Scientist: The surface this nanobody covers is a patch of helices and loops on a Cu(I)-responsive transcriptional regulator from Pseudohongiella nitratireducens, mixing hydrophobic and acidic side chains.

The target is: MSMINIGEAARQSGVSAKMLRHYEQIGLIEPATRSDSGYRLYTPAAISTLIFIRHARDLGFSTAQISDLLHLRNDPQRASSEVKSVAEDHLQELHEQQQRLTQMISMLQEMISQCPGGNNPDCAILKKIDSMEAS

The starting binder is: QVQLQESGGGLVQAGGSLRLSCAASGSIFILGRLGWYRQAPGKQRELVAAILSSSRTKYANSVKGRFTISRDNAANTVYLQMNSLKPEDTAVYYCNVGKTGIDGSATDYWGQGTQVTVSS

Predicted starting complex, target first:
Amino acid sequence: MSMINIGEAARQSGVSAKMLRHYEQIGLIEPATRSDSGYRLYTPAAISTLIFIRHARDLGFSTAQISDLLHLRNDPQRASSEVKSVAEDHLQELHEQQQRLTQMISMLQEMISQCPGGNNPDCAILKKIDSMEAS
Amino acid sequence: QVQLQESGGGLVQAGGSLRLSCAASGSIFILGRLGWYRQAPGKQRELVAAILSSSRTKYANSVKGRFTISRDNAANTVYLQMNSLKPEDTAVYYCNVGKTGIDGSATDYWGQGTQVTVSS
């Protein structure tokens, strides 16, 4: 038998049952086929899809990007340029995040360097966080 | 269940403009491919424009630069702005929502269609 329940699907795919239900709820994937008794049933193709989603999440793709990738993955008439474009946009987003992380690291390093530590209540880190202004 | 209803079709002179609307019954699938297709008498249904979950758009070569697809998630509506219409654009226009099944299957939801007629 090639069909399995949600618990086994979660175990085989590495996607928790809670997350699998969430993906259905938000419309990332259509709801699974149900047994006559109402239990969700999953095929090997479904497990492959869940693994793909997990790997795409590990690369930081947004839910909307994953939806587009799933559509392209299942479209035999896809153009490779469409897939490349999704990946290029994501790479640009990752570069922007890297720049923001670098800035945050530098700010924290400076705050930490100005804090004497120890048992004294006077702390540059807390003072700086209290006084930070949005641009 | 998604039910789709098109509106905005009609008769227009060549060079004119129309704006098609497609409203979902209660909601539209935000994570899905939204599209407009058209079918002229004796021809196969063809993709006109699509807007993806990430807001990327695709257009048939015959309509690029003249048609614009957009979505309004708050109104559960997808639009097709059609400018510089030609007699060749005469067709029944169908709204489509494409969803991916977990098994890799495609599920498509279709509206009933709206007639667009462009007179010379």

Colleague: All structures and outcomes here are computed, not measured. Numbering is sequential along each chain, with no antibody scheme. We compare each variant with the reference, the best design so far.

Scientist: What do K58→R in CDR2 and T100→I in CDR3 do? K58 forms a salt bridge with target E82, and T100 pairs its backbone with target E30.

Colleague: Predicted binding is stronger, making this the reference. R58 bridges both target D75 and E82. I100 keeps the backbone bond and packs against target L70, H71 and N74. Broader charge pairing and added hydrophobic contact could both contribute.

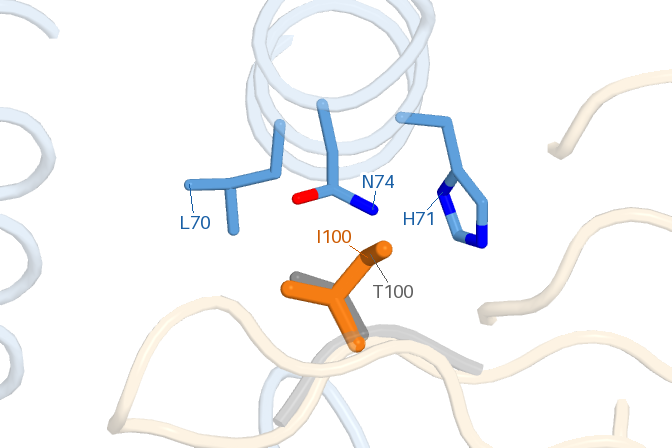
T100→I beside target L70, H71 and N74, with the old side chain gray, the new one orange and target residues blue. The close-ups each come from a single predicted structure, whose polar contacts are dashed; a bond that most other predictions lack is treated as absent in the text.

Scientist: And G32→A in CDR1, where glycine grazes target S67 and H71?

Colleague: A predicted gain, so it carries forward. The alanine only brushes target H71, but binder L31 and G104 gain backbone hydrogen bonds to target S67 and T49, respectively. Alanine may steady the loop by restricting its backbone.

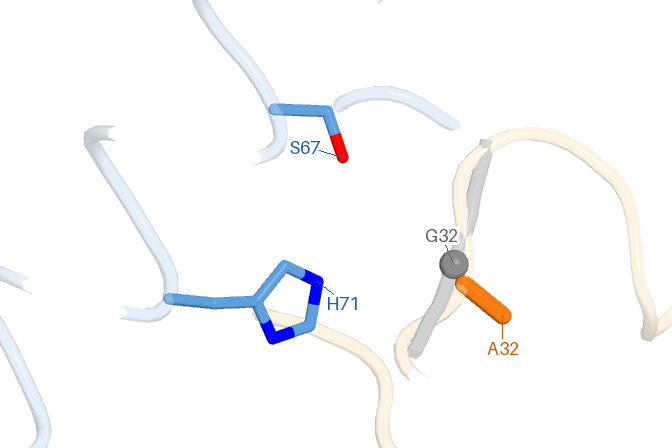
G32→A with target S67 and H71.

Scientist: What about G98→E, I102→V and T107→R in CDR3? G98 and T107 skim target H71 and E30, respectively, while I102 sits against target I29, A32, Y42 and A46.

Colleague: Predicted affinity increases, and all three join the reference. E98 hydrogen-bonds to target H71, and R107 rests on target E30. V102 keeps the isoleucine's partners, adding target L50 and a backbone bond to target T49. Valine may seat better in that hydrophobic pocket, though the credit is shared.

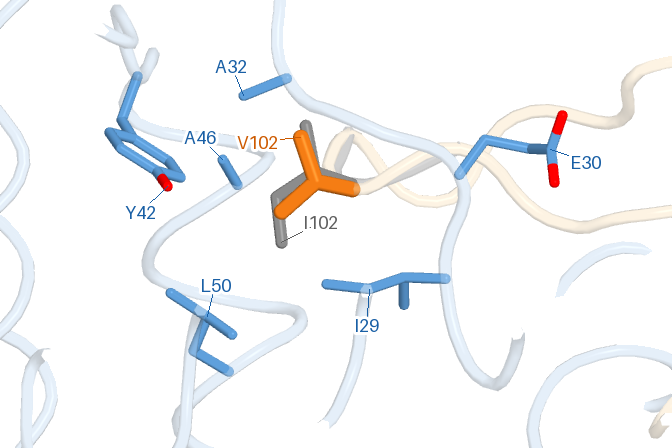
I102→V among target I29, A32, Y42, A46 and L50.

Scientist: How about R56→L with G101→L? R56 bonds to the backbone of target S85, packs on V86 and forms a salt bridge with D89. G101 lightly touches target I29 and E30.

Colleague: The pair is predicted to be neutral, so the reference stands. L56 trades the arginine's contacts for target E82, L101 lies against target E30, and binder R107 gains a salt bridge to that same glutamate. Gains may offset losses.

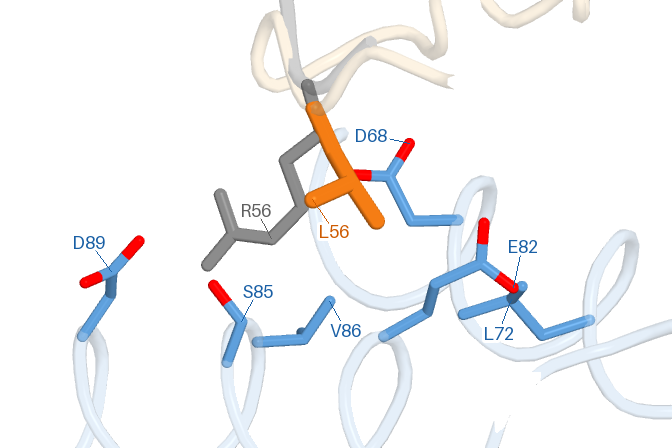
R56→L near target E82, S85, V86 and D89.

Scientist: Take L31→V with G104→R. L31 contacts target I26, G27, L28, T63 and S67, and G104's backbone bonds to target T49.

Colleague: That brings a large predicted loss. V31 retains only target G27 and L28. R104 bonds to target R73 and N74, but brings its positive charge close to that arginine's. Reduced packing, repulsion or both may be responsible.

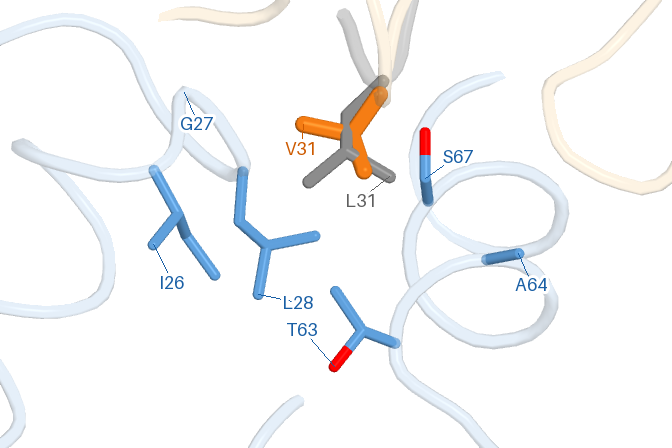
L31→V with target I26, G27, L28, T63 and S67.

Scientist: And I30→V, where isoleucine just brushes target I26 and G27?

Colleague: Predicted binding is essentially unchanged, and we keep isoleucine. Valine makes the same faint contacts, suggesting the missing methyl group contributes little.

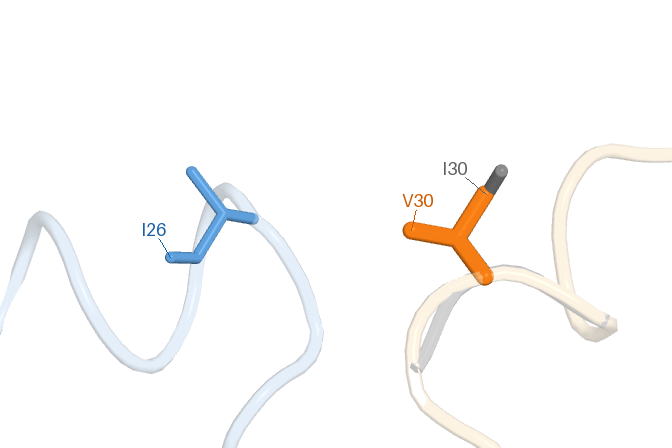
I30→V beside target I26.

Scientist: What of S53→A, K99→H and G101→L? S53 packs on target A64 and bonds to target S67 and, through its own backbone, D68. K99 bonds to target G27's backbone and contacts E30, which G101 grazes along with I29.

Colleague: Predicted affinity holds about level, so none is kept. A53 loses only the bond to target S67. H99 gives up target G27 but hydrogen-bonds to E30, where L101 also packs. The serine hydroxyl looks dispensable, at least in this combination.

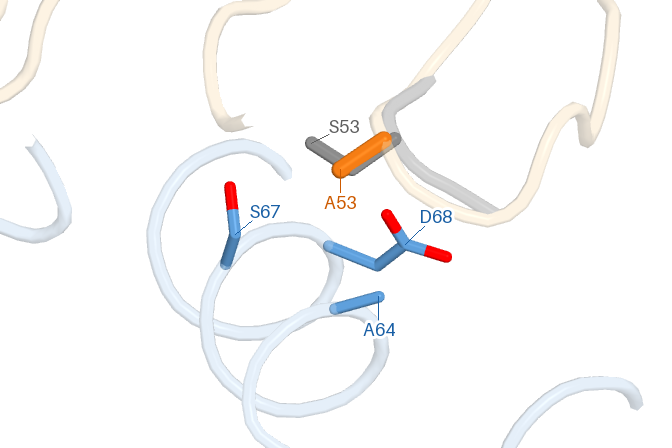
S53→A with target A64, S67 and D68.

Scientist: Consider S54→A, V102→M and D103→Y. S54 bonds to target D68 through side chain and backbone, V102 occupies the hydrophobic pocket, and D103 skims target T43, A45, A46 and T49.

Colleague: They are predicted to destabilize the complex severely. No reliable pose emerges, so the new contacts are unknown. Removing the hydroxyl or crowding the pocket could hurt, but that is conjecture.

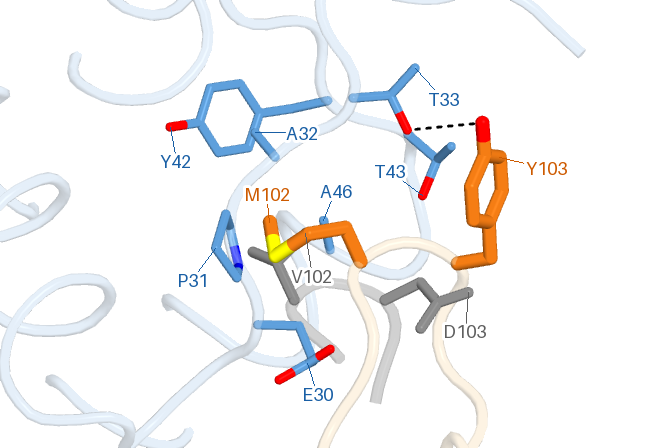
V102→M and D103→Y near target A32, Y42, T43 and A46.

Scientist: What happens with R33→L and G101→V? R33 lies against target H71, and G101 is at the fringe of target I29 and E30.

Colleague: Predicted affinity decreases sharply, with no trustworthy placement of the binder. Leucine was tolerated at 101, which casts suspicion on losing R33, but valine branches nearer the backbone and could itself strain the loop.

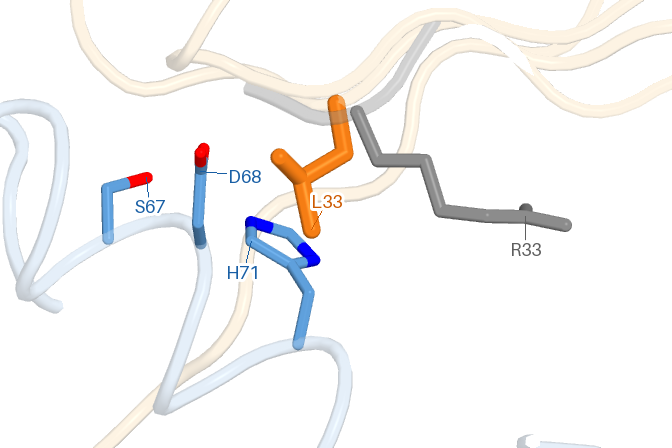
R33→L near target S67, D68 and H71, with the variant laid onto the earlier design's pose.

Scientist: And R56→L alone, replacing the arginine that contacts target S85, V86 and D89?

Colleague: There is no appreciable predicted gain or loss, and the reference stays. Leucine again settles against target E82. The salt bridge to target D89 seems to add little, perhaps because water competes for those charges.

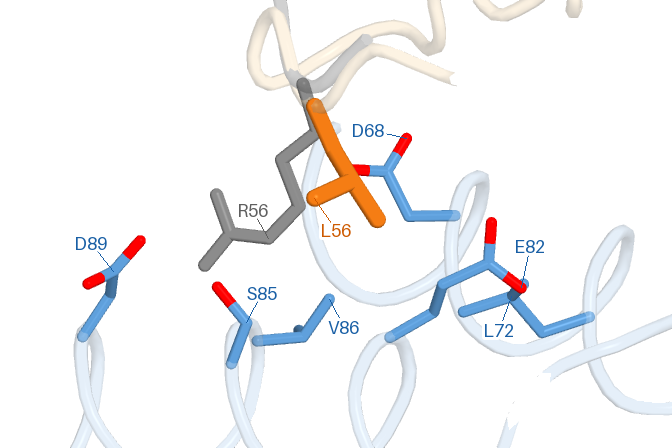
R56→L on its own, with target E82, S85, V86 and D89.

Scientist: How do R58→K and E98→A fare? R58 bridges target D75 and E82, while E98 packs against and bonds to target H71.

Colleague: Predicted binding is weaker. K58 reaches only target E82, A98 makes just a backbone bond to target H71, and binder L52 loses target H71 and L72. Both mutations remove side-chain interactions, so either could explain it.

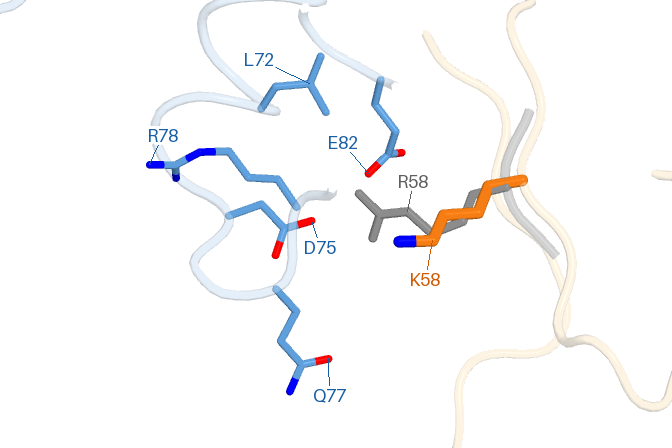
R58→K with target D75 and E82.

Scientist: What about S53→K, at the serine touching target A64, S67 and D68?

Colleague: It is predicted to be deleterious. Lysine keeps the contacts with target A64 and D68 but loses the bond to S67 and forms no salt bridge. Alanine lost that bond too in a neutral variant, so lysine's bulk or charge is the likelier problem.

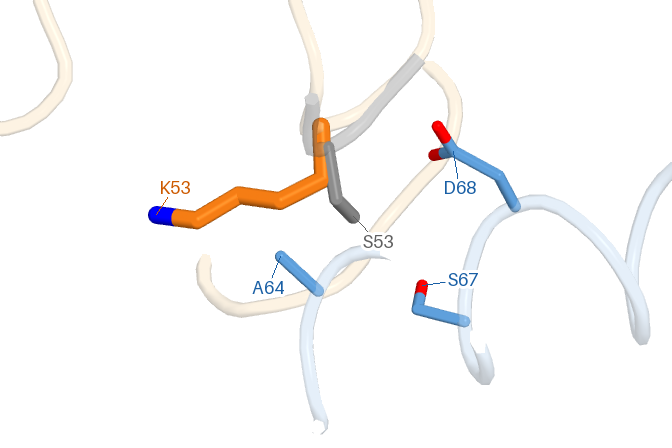
S53→K beside target A64, S67 and D68.

Scientist: Suppose we combine R33→H, S53→M and Y109→H. R33 rests on target H71, S53 meets target A64, S67 and D68, and Y109 bonds to target E30.

Colleague: The predicted loss is large, and the pose is too uncertain to read contacts from. It fits a preference for arginine at 33 and a small residue at 53, without isolating either or clearing the mutation at 109.

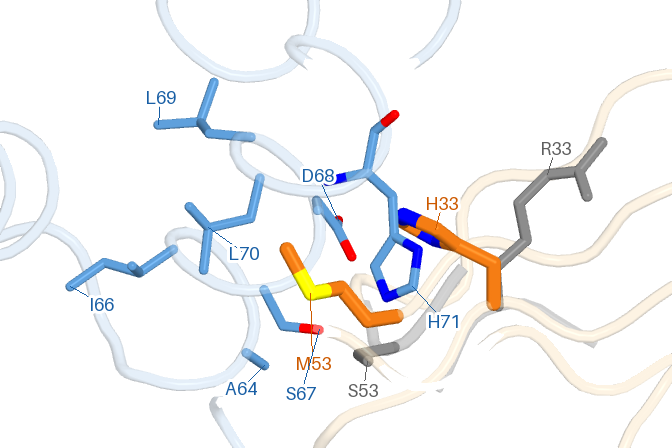
S53→M and R33→H near target A64, S67, D68 and H71, with the variant laid onto the earlier design's pose.

Scientist: And A106→N, where alanine makes glancing contact with target N74?

Colleague: It is predicted to be neutral, so alanine stays. N106 and the backbone of binder G104 bond to target N74, but binder I100 loses that residue, and V102 loses target A46 and T49. The changes appear to cancel.

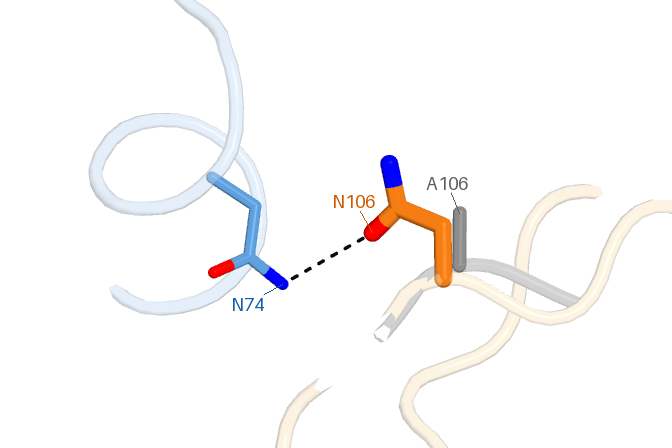
A106→N with target N74.

Scientist: What do D103→N, G104→I and A106→E do? D103 skirts target T43, A45, A46 and T49, G104 bonds to target T49, and A106 grazes target N74.

Colleague: Predicted binding is far weaker. N103 reaches target T33 and T43, and E106 packs on target N74, but I104 finds no stable partner and binder V102 loses target T49 and L50. Both variants replacing G104 fare badly, suggesting the loop needs glycine, though each carries other mutations.

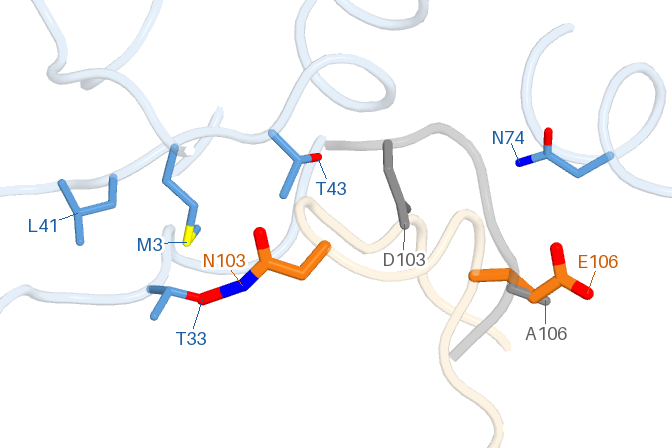
D103→N and A106→E near target T33, T43 and N74, with the old binder laid onto the new pose.

Scientist: Which design is best overall?

Colleague: The one carrying G32→A, K58→R, G98→E, T100→I, I102→V and T107→R. Its predicted binding is much stronger than the starting binder's, with moderate confidence in the modelled interface.

Its sequence is: QVQLQESGGGLVQAGGSLRLSCAASGSIFILARLGWYRQAPGKQRELVAAILSSSRTRYANSVKGRFTISRDNAANTVYLQMNSLKPEDTAVYYCNVEKIGVDGSARDYWGQGTQVTVSS

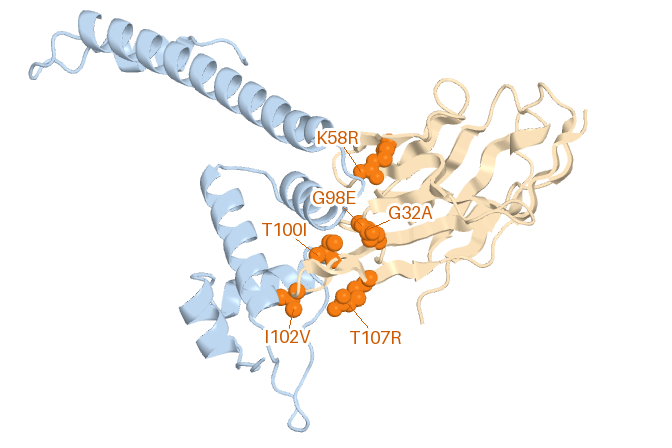
The final complex, with the target pale blue, the binder pale orange and side chains that differ from the start as orange spheres.

Scientist: So what does this target want from a binder?

Colleague: The predictions favor hydrophobic side chains at three binder positions: leucine at 31 against target I26 and L28, isoleucine at 100 against target L70 and H71, and valine at 102 in the pocket by target Y42. Around these, they favor arginine at 58 for target D75 and E82, glutamate at 98 for target H71, and alanine at 32. Binder S54 and Y109 supply hydrogen bonds to target D68 and E30, while positions 30 and 56 tolerate the substitutions tried. Avoid long side chains at 53, and be wary of replacing binder R33 or G104 or adding bulk at 102 and 103, although those last warnings rest on combined mutations.